Side-chain swaps in an antibody against a DUF1805 protein

The target was a DUF1805 domain-containing protein from an unclassified Sporosarcina: MIDLKAIDIEGHIFFSALFELPKTTLIYVGNNKGYIMCSTLDIGQLNEKLEDSNVIAGIAVEVKTVDQLLEASLEAITYEAEELGIKKGMIGREALLKMV

The starting antibody Fv, numbered sequentially along each chain, was: VH: QVQLVQSGAEVKKPGSSVKVSCKVSGGSFKGLLFNWVRQAPGQGLEWMGRIYPSKGKRNYAQKFQGRVTITADESTSTAYMELSSLRSEDTAVYYCARSGLFSNDEIWGQGTMVTVSS VL: DIQMTQSPSSLSASVGDRVTITCQASQDGYVNVNWYQHKPGKAPNLLISDASKLQTGVPSRFSGSGSGTHFTFTISSLQPEDIATYYCQHDEWTKPATFGQGTKLEIK

Backbone model:
């Protein structure tokens, strides 16, 4: 299943995507500036692609819904996310509000 | 397998500068962070600064701001730390360390003894 | 710069004891605290990252916990090879990192 929605967080529009795949659920919430996402894969395997990127991103683990992603603590962030004031351990909703 | 090989020990006079090198052998340099840490005799660890070479980003501890310059050369996989206006209290072992942004693998060099004496 | 206040400055314990070392950050550090072991003549060794993540190859008797301003490092059963000085460190990539002053651990 694929579910795509616009969501409003404190008057700011973000887009969510949920992909239900065999054995995993991929979840994304973001805008034109950056995003947060979930992964059930080993962070190290995902991180090699993100280490060379110039993207504002945060990653949470073991979440299954958009609402859970918004309230999850970020396990990993990009360098550009940290420059924006996003921190490891920050709640996803709070991180998204740094992207406005 | 991955090693950080630092330049050899140095003896310097007060007021001079030292430049320590840290070469990555058997592993990656691109996309990684390099930190410099020192320990003076009888003292604790002091963080000096960091470089993210692929993005040209640097941070220095306030204590060393204006005296330390950290650079990198990707073509030789080597990071450098230069400390100027040396004083006797700068006598220490200087370490480099390589870390990833998302990985927990942190690799340290062997250390470089710098002695500042008149 | 965030200040890291580490306690105690020194500690003497017996083999098999539970050892606890604490760090207090001057500002909210979230989970951005590492723990290092440093033995004379060797490079520092990262044991714990991000408050609680045990590094590969580090024995399970080592652990860390905490967030915000209070952080705890524990050795559940002290071994003779654990004689070292232990440091907490606050580390965010876009800010200067800061070590605590260290805890010298000795065996009785």
């Amino acid at each position: 299943m694929i579910d795509l929605k616009a969501i409003d967080i404190e008057g700011h529009i973000f887009f969510s995507a949920l992909f239900e795949l065999p054995k995993t659920t991929l979840i994304y919430v973001g805008n034109n500036k950056g995003y947060i996402m979930c992964s059930t894969l080993d962070i190290g395997q995902l991180n090699e692609k993100l280490e060379d990127s110039n993207v504002i991103a945060g990653i949470a683990v073991e979440v299954k819904t958009v609402d859970q992603l918004l309230e999850a603590s970020l396990e990993a962030i990009t360098y550009e996310a940290e420059e924006l004031g996003i921190k490891k351990g920050m709640i996803g909703r709070e991180a998204l509000l740094k992207m406005v | 397998q991955v090693q950080l090989v630092q330049s050899g020990a140095e003896v310097k006079k007060p007021g001079s500068s030292v430049k320590v090198s840290c070469k990555v052998s058997g592993g990656s340099f691109k996309g990684l962070l390099f930190n410099w840490v020192r320990q003076a005799p009888g003292q604790g660890l002091e963080w000096m600064g960091r470089i993210y070479p692929s993005k040209g980003k640097r941070n220095y501890a306030q204590k060393f701001q204006g005296r330390v310059t950290i650079t990198a050369d990707e073509s030789t996989s080597t990071a450098y730390m230069e400390l100027s206006s040396l004083r006797s209290e700068d006598t220490a072992v200087y370490y480099c360390a390589r870390s990833g942004l998302f990985s927990n693998d942190e690799i340290w060099g062997q250390g470089t003894m710098v002695t500042v004496s008149s | 710069d965030i200040q890291m206040t580490q306690s105690p400055s020194s500690l003497s314990a017996s083999v098999g004891d539970r050892v606890t070392i604490t760090c207090q950050a001057s500002q909210d550090g979230y989970v951005n605290v590492n723990w290092y072991q440093h033995k004379p003549g060797k490079a520092p060794n990262l044991l714990i990252s991000d408050a609680s993540k045990l590094q590969t190859g580090v024995p399970s008797r080592f652990s860390g916990s905490g967030s915000g301003t209070h952080f705890t490092f524990t050795i559940s059963s002290l071994q003779p090879e654990d004689i070292a000085t232990y440091y907490c460190q606050h580390d965010e990539w876009t800010k200067p990192a800061t070590f605590g002053q260290g805890t010298k651990l000795e065996i009785k």

All structures and outcomes here were computed predictions, untested by experiment.

The first candidate put asparagine in place of light Thr94, in CDR-L3, and was expected to reduce affinity. Asparagine kept the backbone hydrogen bond to target Glu82 but lost threonine's side-chain bond to it and the contact with target Tyr79. Threonine's compact, branched shape probably fitted this helix better, and the starting design remained the incumbent.

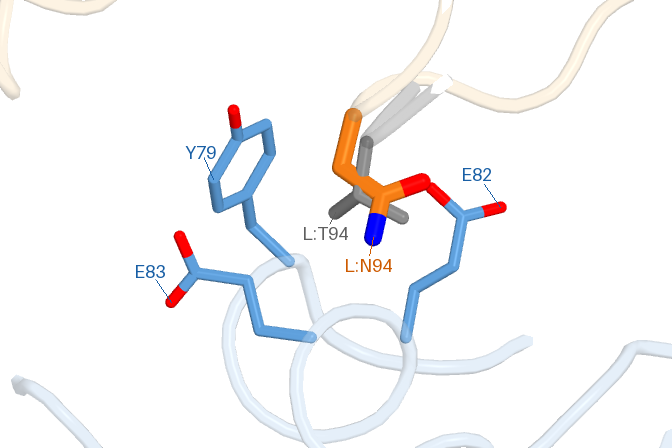
Light Thr94 (gray) and its asparagine replacement (orange) are shown with target Tyr79, Glu82 and Glu83 (blue). Only one of the repeated predictions is pictured each time, with dashes for its possible hydrogen bonds; the text counts only contacts that most of the models share.

Next came lysine in place of heavy Gly100, in CDR-H3, with histidine in place of light Trp93, a pair expected to enhance affinity. Lysine, like glycine, only grazed the target. Histidine retained the contact with target Tyr79 and the backbone bond to Glu82, while giving up tryptophan's reach to Ile77 and Lys88. Elsewhere, heavy Lys30 gained a salt bridge to target Asp52, and heavy Leu101 met target Thr78. These indirect gains may explain the result, though neither swap could claim it alone. Both entered the incumbent.

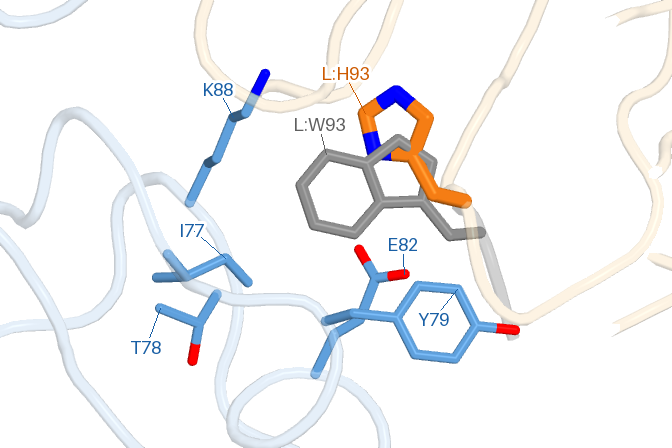
Histidine replaces light Trp93 near target Ile77, Tyr79, Glu82 and Lys88.

Leucine in place of heavy Ser54, in CDR-H2, left predicted affinity about the same. A hydrogen bond to target Glu51 gave way to packing against Glu51 and Asp52, while heavy Phe102 reached target Ile59 but lost its backbone bond to Asn47. The trades apparently balanced, and serine stayed.

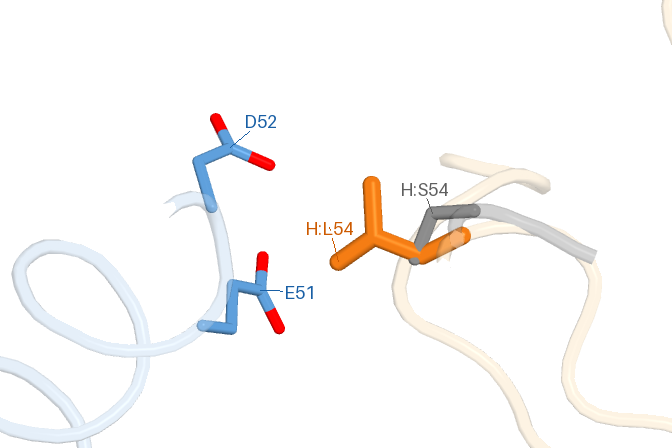
Leucine replaces heavy Ser54 near target Glu51 and Asp52.

Arginine in place of light Thr94 was expected to reduce affinity sharply. It still lay against target Tyr79, Glu82 and Glu83, but altered the hydrogen bonding to Glu82 and brought a positive charge near target Lys87. Light His93 also lost target Tyr79, and heavy Phe102 lost target Leu46. Repulsion and bulk were the likely costs, and the swap was dropped.

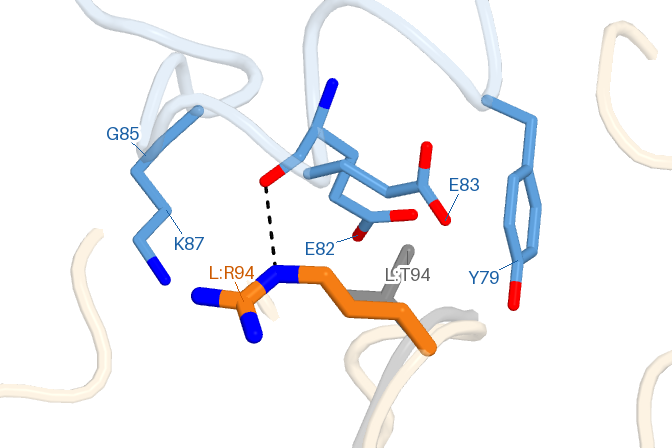
Arginine replaces light Thr94 near target Tyr79, Glu82, Glu83 and Lys87.

With alanine in place of heavy Gly31, in CDR-H1, expected affinity held level. Both residues merely skimmed the surface around target Asn47 and Glu51, so the added methyl seemed to have little to do. Heavy Leu101 lost target Thr78 without evident cost, and the incumbent stood.

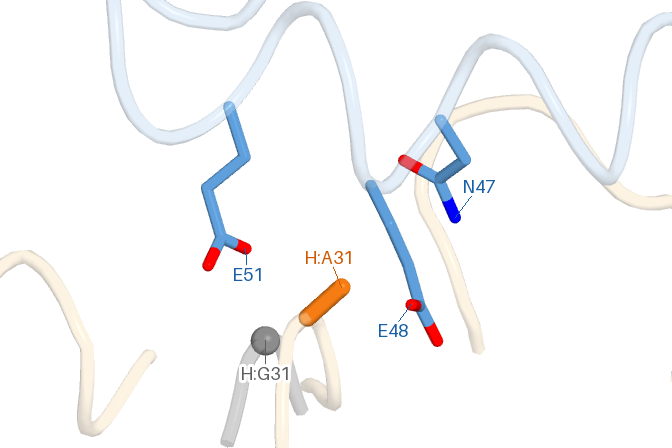
Alanine replaces heavy Gly31 near target Asn47, Glu48 and Glu51.

Arginine in place of heavy Asn59, in CDR-H2, and leucine in place of light Tyr30, in CDR-L1, were together expected to reduce affinity. Heavy position 59 stayed marginal. The tyrosine, however, had rested against target Lys87 and Met90, whereas leucine found no lasting contact, and light Glu92 stopped packing against that lysine too. Losing the ring seemed the likelier cause, but neither swap was isolated, and neither was kept.

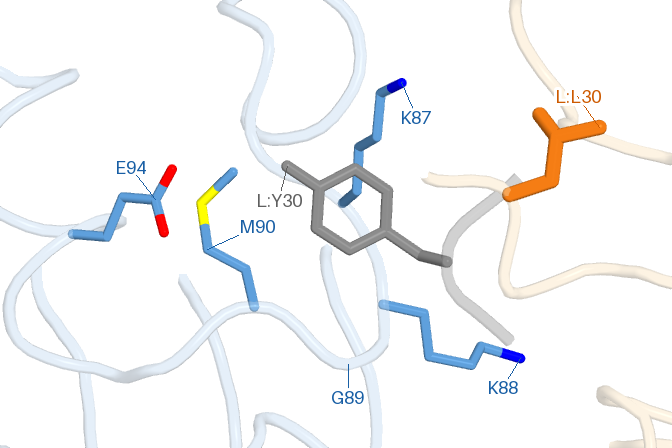
Leucine replaces light Tyr30 near target Lys87 and Met90.

Another candidate put asparagine in place of heavy Gly31 and tryptophan back in place of light His93, with little change in predicted affinity. Asparagine hydrogen-bonded to target Asp52 and tryptophan recovered target Ile77, while heavy Leu101 and Phe102 shed contacts. The incumbent stayed, but the tie hinted that histidine was not essential to the earlier gain.

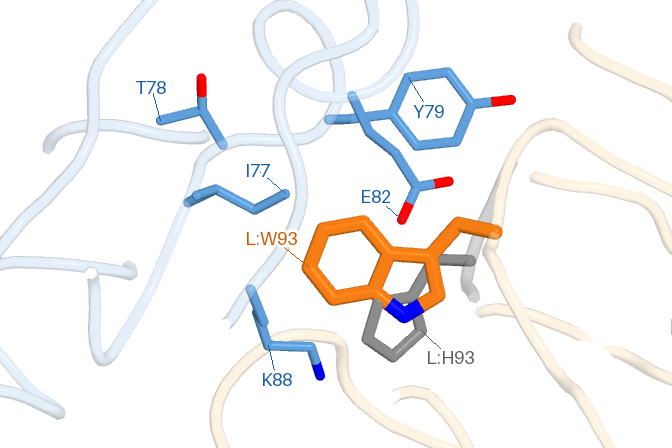
Tryptophan replaces light His93 near target Ile77, Tyr79 and Glu82.

Asparagine in place of heavy Tyr52, in CDR-H2, plus methionine in place of light Asn32, in CDR-L1, was expected to leave affinity much as it was. The new asparagine still touched target Tyr79 but lost the tyrosine's hydrogen bond and packing with target Glu51. Methionine settled against target Lys87 and Lys88, whose long carbon stems can accommodate a nonpolar neighbour. One change may have offset the other, and neither was adopted.

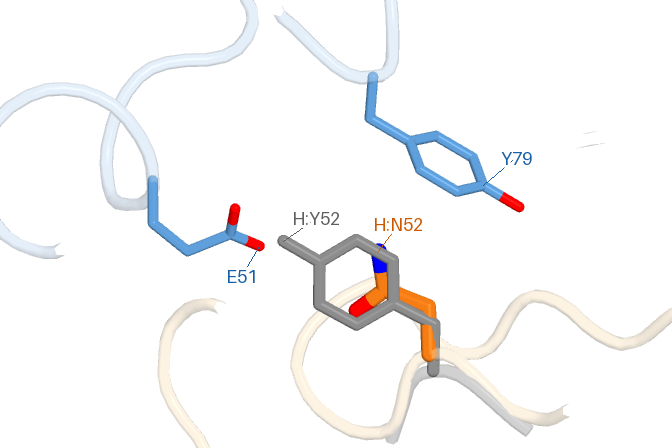
Asparagine replaces heavy Tyr52 near target Glu51 and Tyr79.

Valine in place of heavy Leu101, in CDR-H3, made no clear difference to expected affinity. The shorter side chain only brushed target Thr78 and Tyr79, where leucine had sat closely, suggesting that this packing contributed little. Leucine remained.

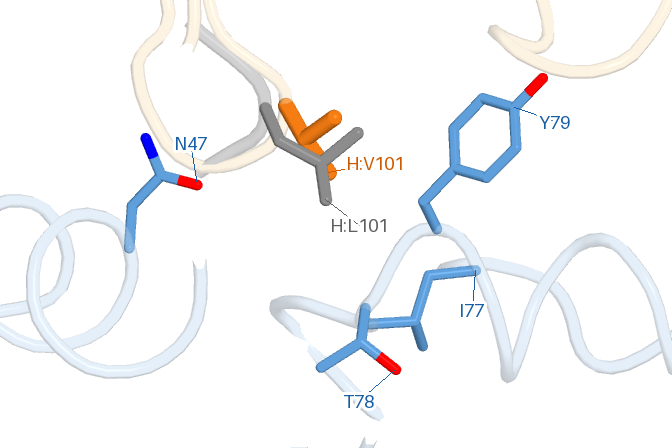
Valine replaces heavy Leu101 near target Asn47, Ile77, Thr78 and Tyr79.

Phenylalanine in place of heavy Gly31, paired with alanine in place of light Thr94, roughly matched the incumbent's predicted affinity. The ring lay against target Glu48, Glu51 and Asp52, while heavy Phe102 lost some contacts. Alanine gave up the side-chain bond to target Glu82 but kept the backbone bond and, unlike asparagine, the contact with target Tyr79. A compact fit may therefore have mattered more than the hydroxyl, unless phenylalanine masked a loss. Neither swap went forward.

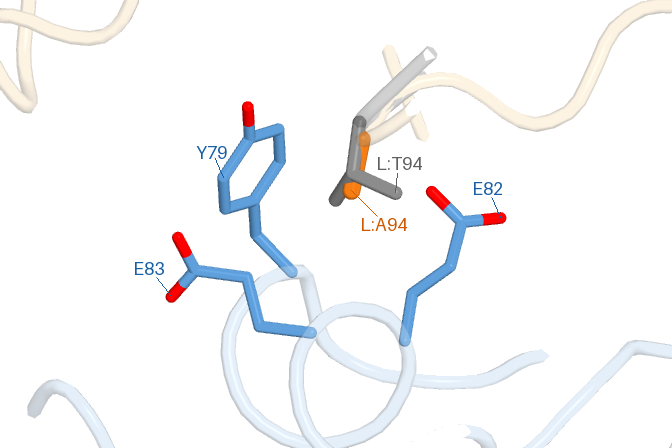
Alanine replaces light Thr94 near target Tyr79, Glu82 and Glu83.

Arginine in place of light Lys95, in CDR-L3, was expected to preserve affinity. Either residue held a positive charge near target Lys87, so any repulsion presumably persisted, and lysine stayed.

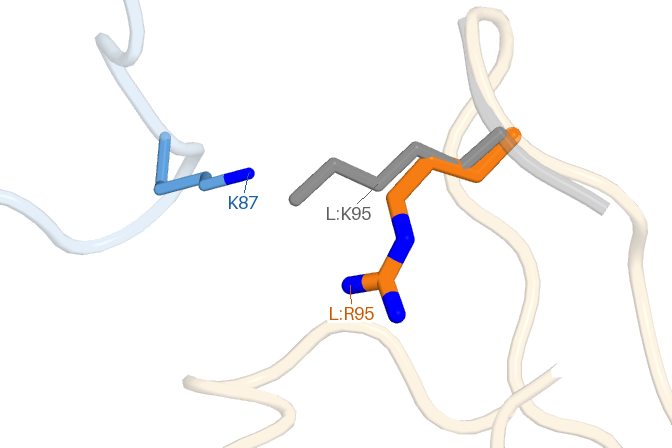
Arginine replaces light Lys95 near target Lys87.

Leucines in place of both heavy Tyr52 and light Tyr30 were expected to reduce affinity. The heavy leucine kept target Tyr79 but lost Glu51, much as asparagine had. The light leucine lost target Met90 and scarcely reached Lys87, and light Glu92 again loosened against that lysine. The pair was discarded, adding to the suspicion that light Tyr30 mattered.

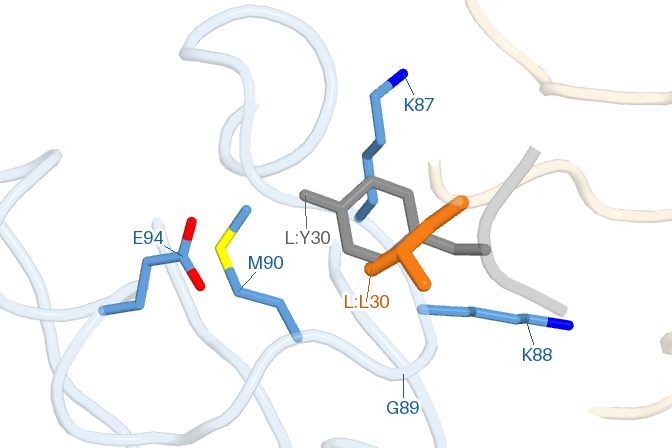
Leucine replaces light Tyr30 beside target Lys87 and Met90.

Putting leucine in place of heavy Lys57, in CDR-H2, was expected to reduce affinity. Contact with target Tyr79 survived, but the salt bridge to target Glu83 disappeared. Leucine could apparently mimic lysine's carbon stem, but this acidic helix favored the charged tip as well, so lysine was retained.

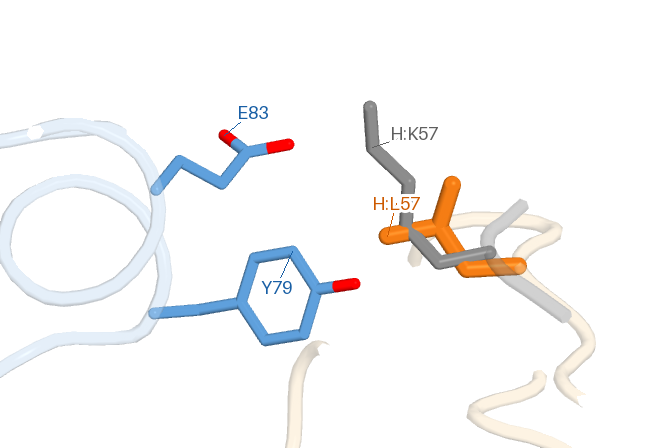
Leucine replaces heavy Lys57 near target Tyr79 and Glu83.

Valine in place of light Gly29, in CDR-L1, was expected to enhance affinity. Neither residue made lasting contact with the target, but nearby light Asn32 now leaned against target Lys88 and hydrogen-bonded to its backbone. Valine allows a backbone less freedom than glycine, so it may have steadied the loop in a useful shape. This candidate became the incumbent.

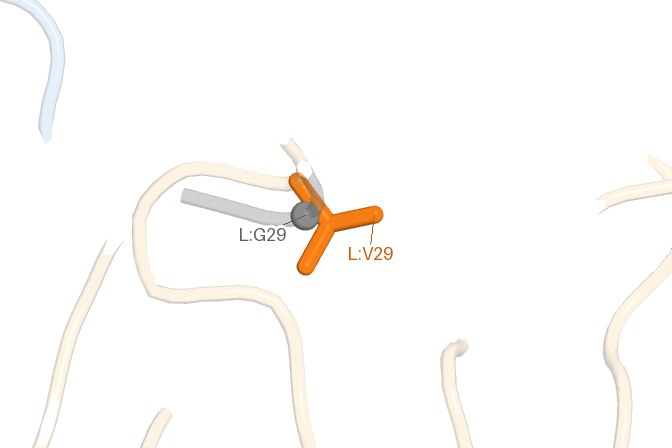
Valine replaces light Gly29, with no target residue close enough to draw.

Phenylalanine in place of heavy Tyr52, combined with aspartate in place of light Tyr30, was expected to reduce affinity. Phenylalanine preserved the contact with target Tyr79. Aspartate touched target Lys87 and Gly89 but lost Met90, along with a hydrogen bond that the incumbent's tyrosine made to target Glu94. Heavy Lys55 also lost its bond to target Asn54. The light swap looked the more damaging, though the pairing left that unproven, and both were dropped.

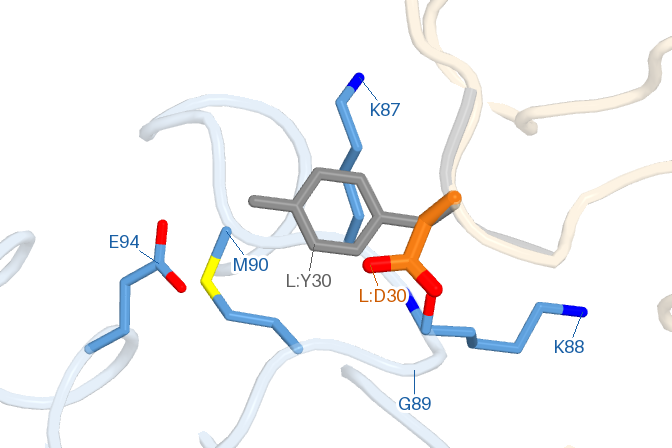
Aspartate replaces light Tyr30 near target Lys87, Gly89, Met90 and Glu94.

Asparagine in place of heavy Gly31, this time alone, left expected affinity essentially unchanged. It sat more closely against target Glu51, but added contact here again brought no evident benefit, and glycine stayed.

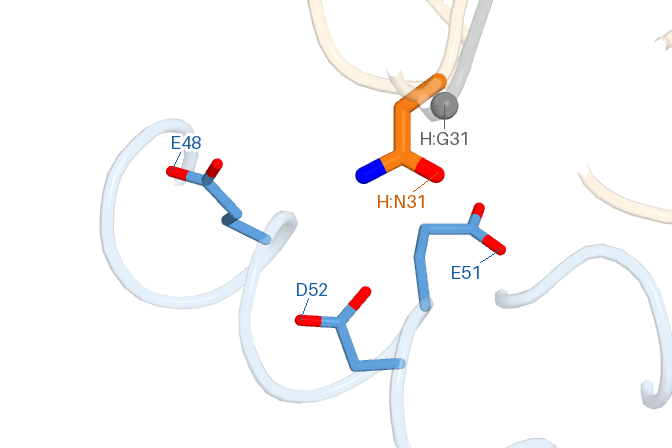
Asparagine replaces heavy Gly31 near target Glu48, Glu51 and Asp52.

The best design carried heavy Lys100, light Val29 and light His93. Its interface was confidently modelled, and its expected affinity exceeded that of the start: VH: QVQLVQSGAEVKKPGSSVKVSCKVSGGSFKGLLFNWVRQAPGQGLEWMGRIYPSKGKRNYAQKFQGRVTITADESTSTAYMELSSLRSEDTAVYYCARSKLFSNDEIWGQGTMVTVSS VL: DIQMTQSPSSLSASVGDRVTITCQASQDVYVNVNWYQHKPGKAPNLLISDASKLQTGVPSRFSGSGSGTHFTFTISSLQPEDIATYYCQHDEHTKPATFGQGTKLEIK

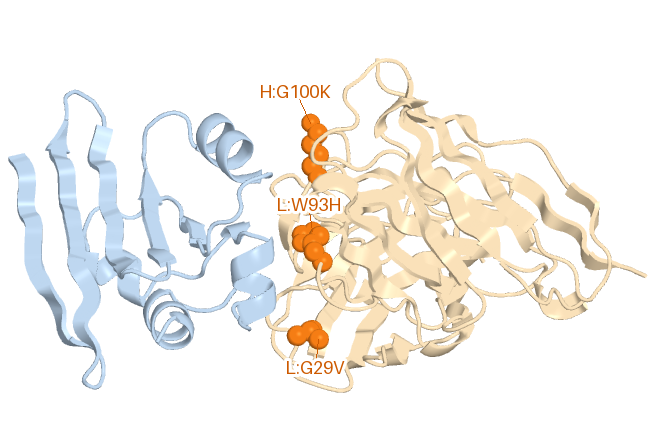
The whole complex shows the target in pale blue, the antibody in pale orange and the changed side chains as orange spheres.

Overall, the predictions favored a binder that surrounded target Tyr79 and complemented the nearby charges. Heavy position 57 called for a positive side chain facing target Glu83. Light position 94 suited a compact residue such as threonine, and light position 30 appeared to need tyrosine against target Lys87 and Met90, although it was only changed in pairs. The aromatic heavy Phe102 and the salt bridges from heavy Lys55 and light Asp50, Lys53 and Glu92 also lined the interface, but were never varied.

Predicted gains came with subtle shifts at other residues, as with light Val29, while extra contact at heavy positions 31 and 54 earned nothing clear. The predictions argued against removing the charge of heavy Lys57, replacing light Tyr30 with leucine or aspartate, and putting asparagine or, above all, arginine at light position 94.